Client: The target is a TIGR03067 domain-containing protein from Bacteria candidate phyla, with this sequence: MARNSMVTAVLAVVLAGCAHASAGSAGVQPEPSASIAESSLAGHWQGTAWETGAHLIQGAAPIDVRLADDGTWRGTIGKASAAGTARMRKGRLVLTGTARTPDGRHDPVSYVLGGDSTRRWGEVVATFSGRPTHAEISLQKTSS

The starting antibody Fv is: VH: DVQLKQSGPGLVQPSQSLSITCTVSGFSLTSYGVHWVRQSPGKGLEWLGVIYYGGSTEYNAAFISRLTISKDNSKSQVFFKMNSLQANDTGIYYCGRGWNQDIMDYWGQGTSVTVSS VL: DIQMTQTTSSLSASLGDRVTISCRASQDIRLWLNWYQQKPDGTVKLLIYYANNLGSGVPSRFSGSGSGTDYSLTISNLEQEDIATYFCQQSYDLPWTFGGGTKLEIK

Co-folded model of the target and the binder:
């Protein structure tokens, strides 16, 4: 249900294995975690999410976030305020958290992004116009 | 090819109405909105309003009392009507395709409007 | 309303130069910043959307940067066809608002 301004938040469906940050109910994953600091990922990250489809790109949103060495992140996804935690898993940057839209909706964030210390990208499931859909995300670190 | 073609230039007498038709091709009005912007010597570029793909409209508050935007999806036409024109309404009026509803990614050629007594 | 300011209204440069045009918003617009090119004949094209994404068919000598309230458009290797007026526009809140424009001339 679009307003006069487009739906601007891009949110991913929580993937299997994303327990609550508080949840360790199924046990801790056995993999060693690289820290965000050890992976040189902290900094200011900017980019865009584009809704993908067979024939049309129907939505997009800018992303502007800061990732800290302690693995916290915060910023904006479209017009939503967003924050959460990040970790490395098998070379992928996993961002989890919540985005709060200006109209009061709270949507989960669960992004799994490949790439390197300066560029990250991935395909996620996100919400455009209130509907889940596929999206591509591309982020670039613009400062440390 | 995406195109927006506007009706030709107009001379308008003070207090009269301005009507512009924006005829689109290369896309459907059921998939994209159309925005209207004008350019005048006194105020530069001003956003006037939009008709969204679903038919709802938004107007700049400064124009809402005298501006109506409507469309006919089957004819691929968007209609702009502004009443009670005065000399400071002189300018170039553009329609444009609203990508993501906030970006004019293709613009019409412009309609030059002169309001003189 | 959000005010957009382009303090340089006119700019002269030589072919091949690197030119930077600045735009400032009256509040944080969070990358909701677009750039348009208006040719002398009045035709308008989207150049950059969301601060740094090239519009369709736009040459790679154009680039955008910035965040928060401060944004820039850069033209590298200036060409004759780049004679135009350049407008920034915020799409963070309605009404959309535009900068006053920067007219680029070639010496």
């Amino acid at each position: 249900m679009a307003r006069n301004s487009m739906v601007t938040a891009v949110l991913a469906v929580v993937l299997a294995g994303c327990a609550h940050a508080s949840a360790g109910s199924a046990g801790v994953q056995p993999e060693p975690s690289a820290s965000i600091a050890e992976s040189s990922l902290a900094g200011h990250w900017q980019g865009t999410a584009w809704e993908t489809g067979a024939h049309l790109i129907q939505g997009a949103a800018p992303i502007d976030v800061r990732l800290a060495d302690d693995g916290t992140w915060r910023g904006t996804i479209g017009k939503a305020s967003a924050a959460g935690t990040a970790r490395m898993r098998k070379g992928r940057l996993v961002l989890t958290g919540t985005a709060r839209t200006p109209d009061g909706r709270h949507d989960p964030v669960s992004y799994v992004l490949g790439g390197d210390s300066t560029r990250r990208w991935g395909e996620v499931v996100a919400t455009f116009s209130g509907r889940p859909t596929h999206a591509e995300i591309s982020l670039q670190k613009t400062s440390s | 090819d995406v195109q927006l073609k506007q009706s030709g230039p107009g001379l308008v007498q003070p207090s009269q109405s301005l009507s512009i038709t924006c005829t689109v091709s290369g896309f459907s009005l059921t998939s994209y909105g159309v925005h209207w912007v004008r350019q005048s010597p006194g105020k530069g570029l001003e956003w006037l309003g939009v008709i969204y793909y679903g038919g709802s409209t938004e107007y700049n508050a400064a124009f809402i009392s005298r501006l109506t935007i409507s469309k006919d999806n089957s004819k691929s036409q968007v209609f702009f009507k502004m009443n009670s024109l005065q000399a400071n309404d002189t300018g170039i009026y553009y329609c444009g395709r609203g990508w993501n509803q906030d970006i004019m990614d293709y613009w019409g050629q412009g309609t030059s409007v002169t309001v003189s007594s | 309303d959000i005010q957009m300011t382009q303090t340089t209204s006119s700019l002269s440069a030589s072919l091949g130069d690197r030119v930077t045009i600045s735009c400032r918003a009256s509040q944080d617009i969070r990358l909701w910043l677009n750039w348009y090119q208006q040719k002398p004949d009045g035709t308008v094209k989207l150049l950059i959307y969301y601060a740094n994404n090239l519009g369709s068919g736009v040459p790679s000598r154009f680039s955008g940067s910035g965040s928060g309230t401060d944004y820039s458009l850069t033209i590298s290797n200036l060409e004759q066809e780049d004679i135009a007026t350049y407008f920034c526009q915020q799409s963070y809140d309605l009404p959309w608002t535009f900068g006053g424009g920067t007219k680029l001339e070639i010496k």

Consultant: All structures and outcomes here are computed, so experiments might show different effects.

Client: Numbering sequentially along the heavy (H:) and light (L:) chains, with target residues unprefixed, what does L:Y92F + L:D93Y do in CDR-L3?

Consultant: Predicted affinity decreases sharply. Originally L:Y92 lies against target K79 and hydrogen-bonds to it through its own backbone, while L:D93 only grazes that lysine. The variant cannot be placed reliably. Losing a hydroxyl or a negative charge near K79 could be responsible, and the starting design stays.

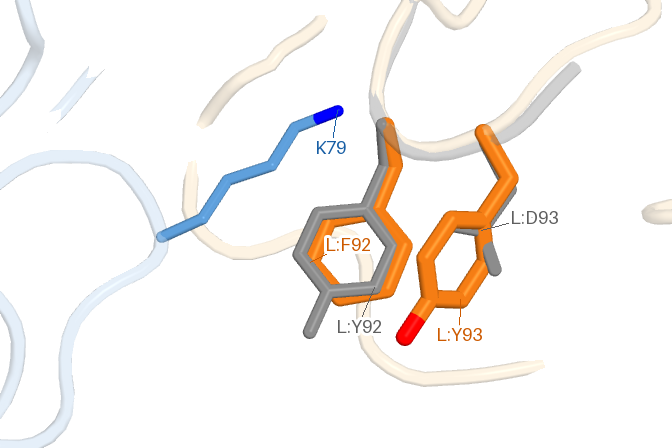
L:Y92F + L:D93Y overlaid on the earlier pose near K79, with old side chains gray, new ones orange and target residues blue. Only one of the repeated predictions is pictured each time, with dashes for its possible hydrogen bonds; the description keeps to bonds found in a majority of the models.

Client: What about L:W32Y in CDR-L1?

Consultant: Predicted affinity increases greatly, making this the best design so far. Tyrosine keeps tryptophan's contacts with P62, G78 and K79, but the pose shifts and L:R30 gains a hydrogen bond to the K79 backbone. The smaller ring may let the loop settle more favorably while still offering proline an aromatic face.

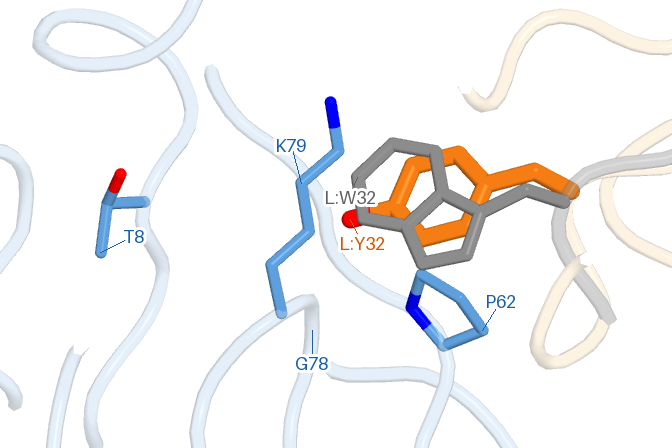
L:W32Y with target P62, G78 and K79.

Client: From there, L:L31F + L:Y32W?

Consultant: The pair is computed to be highly unfavorable. It enlarges L:L31, which nestles against Q46, P62 and D64, and restores the bulkier ring beside P62, G78 and K79. No dependable pose emerges. Crowding is plausible, though phenylalanine's share is unclear. L:Y32 stays.

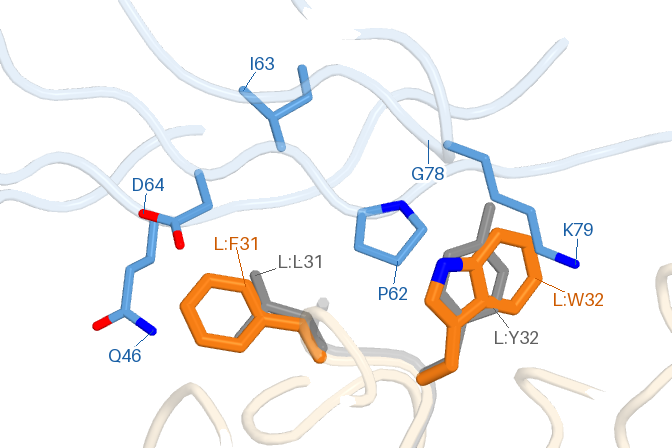
L:L31F + L:Y32W around target Q46, P62, D64, G78 and K79.

Client: How does L:Y50M fare in CDR-L2?

Consultant: It is predicted to be very damaging. L:Y50 covers A60, A61 and P62, and with methionine the binding position becomes uncertain. That stretch of small, nonpolar residues probably suits a flat, rigid ring better than a flexible chain.

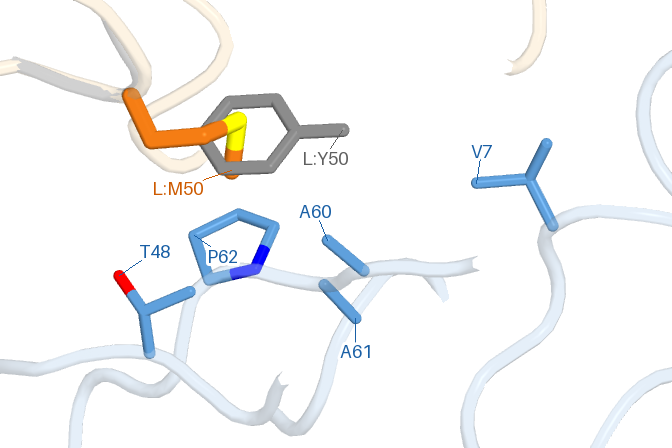
L:Y50M superimposed on the earlier pose beside target A60, A61 and P62.

Client: And L:L31K?

Consultant: Predicted affinity decreases steeply. Lysine might seem a natural partner for D64, but leucine also touches Q46 and P62, and the variant has no trustworthy placement. Compact nonpolar contact seems more valuable here than a possible salt bridge.

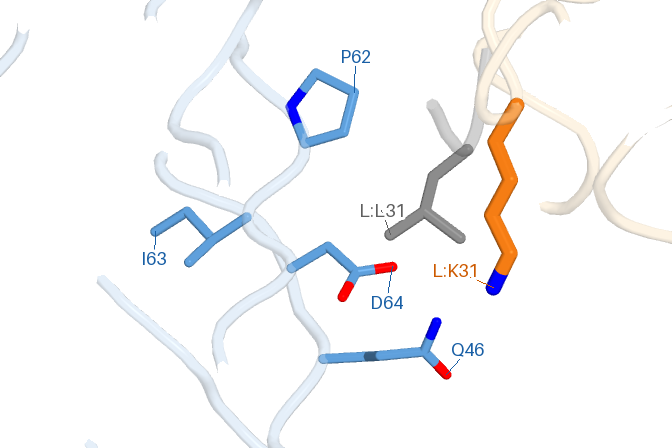
L:L31K with target Q46, P62 and D64.

Client: What happens with L:N53R in CDR-L2?

Consultant: This change is computed to be strongly unfavorable. L:N53 hydrogen-bonds to T48, whereas arginine leaves the pose unresolved. Although it can donate hydrogen bonds, it may be too long to reproduce the short amide's geometry.

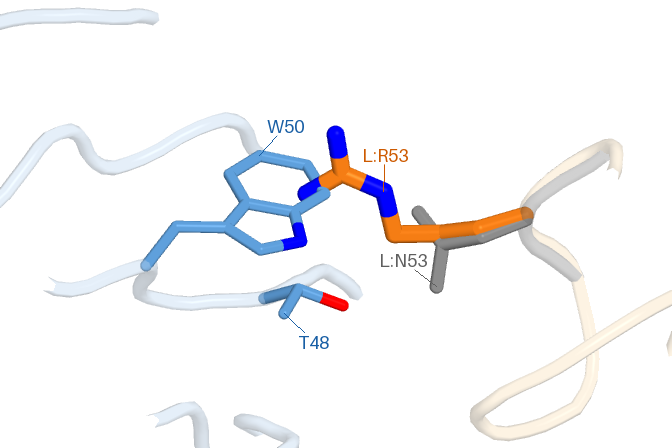
L:N53R laid over the earlier pose near target T48 and W50.

Client: How about H:Y53F in CDR-H2 with the CDR-L1 change, as H:Y53F + L:Y32E?

Consultant: A large decrease in affinity is predicted. In the best design so far, H:Y53 rests on I57, and L:Y32 on P62, G78 and K79. The variant's contacts cannot be read with confidence. Glutamate could complement lysine but gives up the ring, making it the likelier suspect, although this pair cannot establish that.

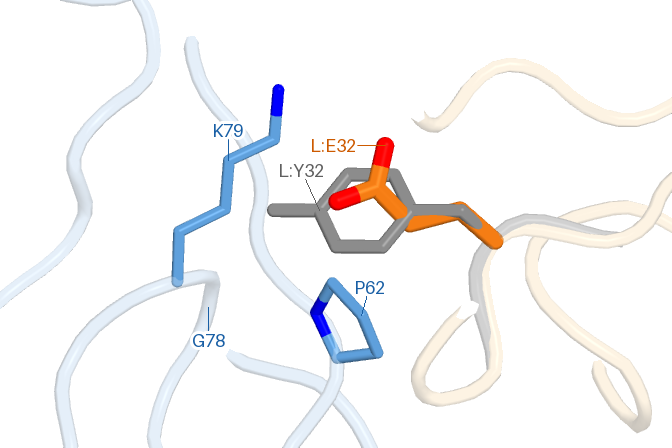
L:Y32E overlaid on the earlier pose with target P62, G78 and K79.

Client: What of L:S91Y in CDR-L3?

Consultant: The prediction is that it is severely damaging. L:S91 has no persistent target contact, yet tyrosine leaves no reliable pose. Contacts don't explain this, though a large ring might disturb neighboring loops.

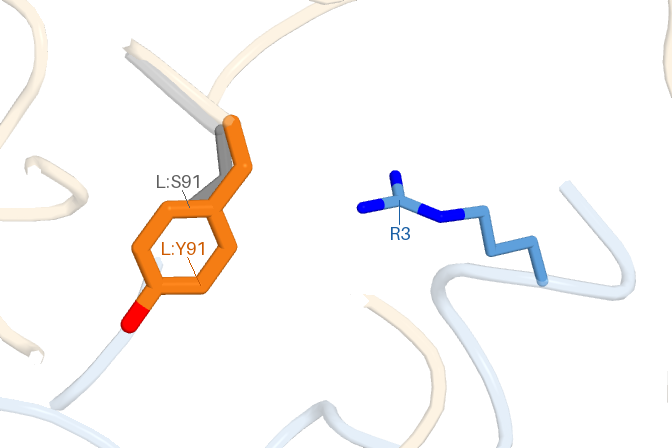
L:S91Y superimposed on the earlier pose, with target R3.

Client: And L:L31F + L:N52L, across CDR-L1 and CDR-L2?

Consultant: Together they are computed to be very unfavorable. Phenylalanine again replaces the leucine against Q46, P62 and D64, while L:N52, which brushes Q46, loses its amide. The resulting arrangement is uncertain. Both designs containing L:L31F fare poorly, hinting at limited room, but neither isolates it.

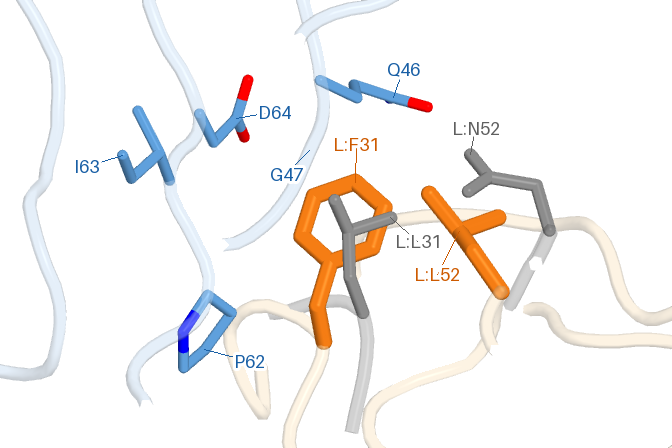
L:L31F + L:N52L near target Q46, P62 and D64.

Client: What does H:Q101P + L:N53R give, bringing in CDR-H3?

Consultant: Predicted affinity decreases heavily, and no clear pose remains. The changes replace the glutamine that has touched M6 and the asparagine bonded to T48. Proline could constrain the loop, but L:N53R alone already fares poorly, so proline's effect is unknown.

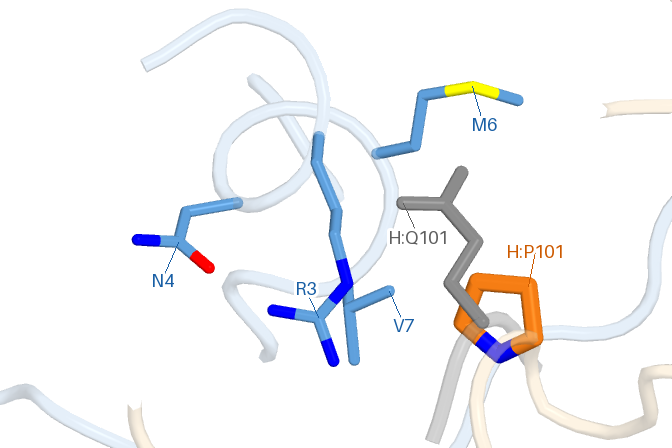
H:Q101P laid over the earlier pose near target M6 and V7.

Client: How about H:D102T + L:Y92S, in the two CDR3 loops?

Consultant: These are predicted to be highly damaging. H:D102 has no lasting target contact, while L:Y92 leans on K79. The variant cannot be positioned confidently. Serine could in principle keep the backbone hydrogen bond but offers little surface to lysine's aliphatic stem. The threonine may also contribute.

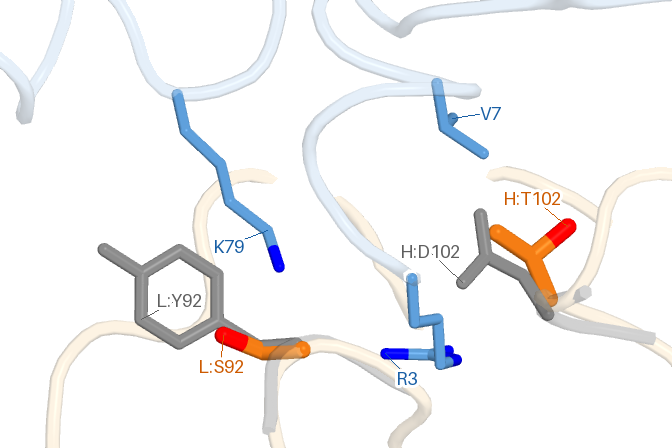
H:D102T + L:Y92S overlaid on the earlier pose with target R3, V7 and K79.

Client: What about H:Y53F + L:W96F, in CDR-H2 and CDR-L3?

Consultant: This pair is predicted to be advantageous and becomes the best design so far. H:F53 loses tyrosine's steady contact with I57, and L:96 has no consistent target contact before or after. The contacts therefore don't explain the gain, and neither change can take sole credit. It does strengthen the suspicion that L:Y32E caused the earlier loss with H:Y53F.

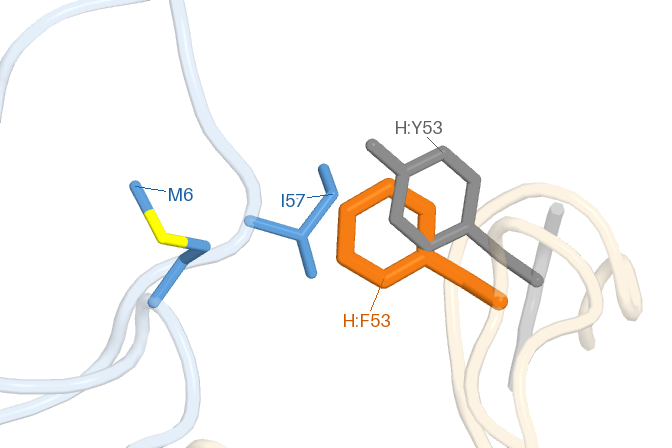
H:Y53F with target M6 and I57.

Client: On that background, L:N53L?

Consultant: Predicted affinity decreases greatly. Leucine touches T48 and W50, while H:W99 gains contact with W50 and H:Q101 with M6. However, leucine cannot keep the hydrogen bond to T48, and the one from L:Y49 to W50 disappears too. Added packing apparently cannot replace those polar links.

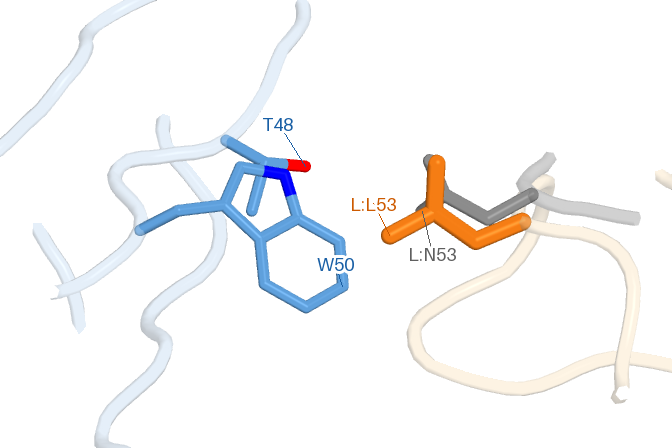
L:N53L beside target T48 and W50.

Client: And H:S31D + H:E58S, in CDR-H1 and CDR-H2?

Consultant: The combination is computed to be strongly unfavorable. The pose shifts, and H:31 goes from skimming I57 to lying against L56. H:58, previously without steady contact, just reaches N4. A carboxylate beside a hydrophobic leucine may be costly, but the two effects cannot be separated.

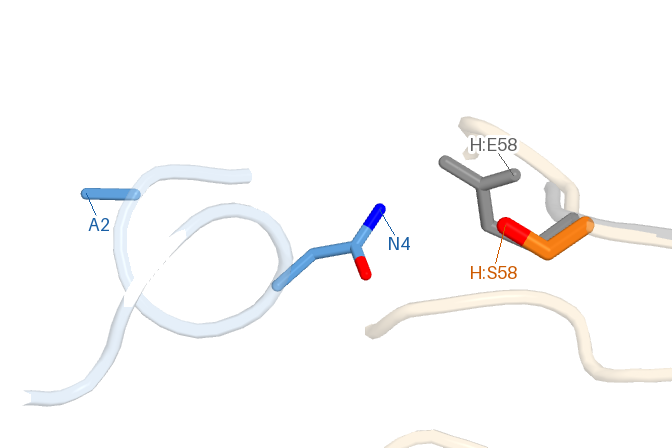
H:E58S near target A2 and N4.

Client: What does the framework change L:Y49R do?

Consultant: It is predicted to be very damaging. Tyrosine hydrogen-bonds to W50, which arginine only grazes. H:W99 gains contact with W50, but L:Y50 loses A60. The tyrosine may both anchor W50 and help position its neighbor.

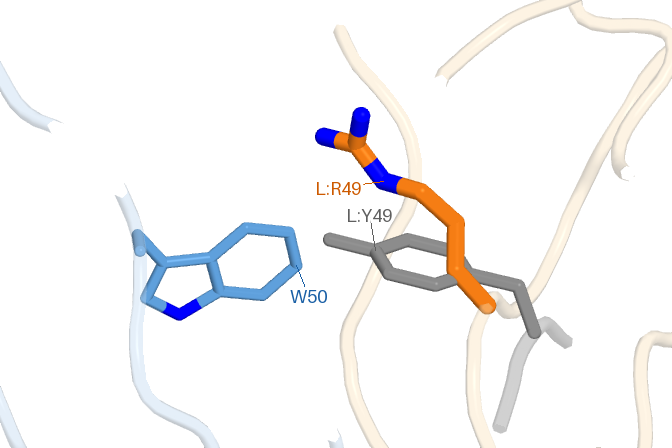
L:Y49R beside target W50.

Client: Which design is best overall?

Consultant: The one carrying L:W32Y + H:Y53F + L:W96F. Its predicted affinity is far above the start's, with moderate confidence in the modelled interface: VH: DVQLKQSGPGLVQPSQSLSITCTVSGFSLTSYGVHWVRQSPGKGLEWLGVIYFGGSTEYNAAFISRLTISKDNSKSQVFFKMNSLQANDTGIYYCGRGWNQDIMDYWGQGTSVTVSS VL: DIQMTQTTSSLSASLGDRVTISCRASQDIRLYLNWYQQKPDGTVKLLIYYANNLGSGVPSRFSGSGSGTDYSLTISNLEQEDIATYFCQQSYDLPFTFGGGTKLEIK

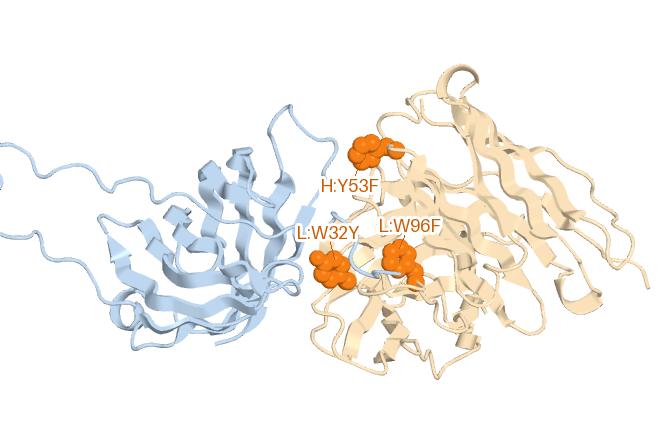
The final complex, with the target pale blue, the binder pale orange and side chains differing from the start as orange spheres.

Client: What does this target want from a binder?

Consultant: The predictions favor a mostly light-chain interface around target P62. That means tyrosine at L:50 over the A60 to P62 strand, compact leucine at L:31, and tyrosine in preference to tryptophan at L:32. Beside K79, they favor keeping L:Y92 and L:R30, whose hydrogen bonds involve backbone atoms.

Polar partners suit the neighboring strand: L:Y49 for W50, L:N53 for T48, and L:N52 and the L:G66 backbone for Q46. From the heavy chain, H:W99 rests on A60 while H:N100 hydrogen-bonds to its backbone. Phenylalanines at H:53 and L:96 are favored as a pair, for unclear reasons.

The predictions argue against long charged side chains at L:31, L:49 and L:53, removing the ring at L:50, adding bulk at L:91, and trading hydrogen bonds for nonpolar contact near T48 and W50.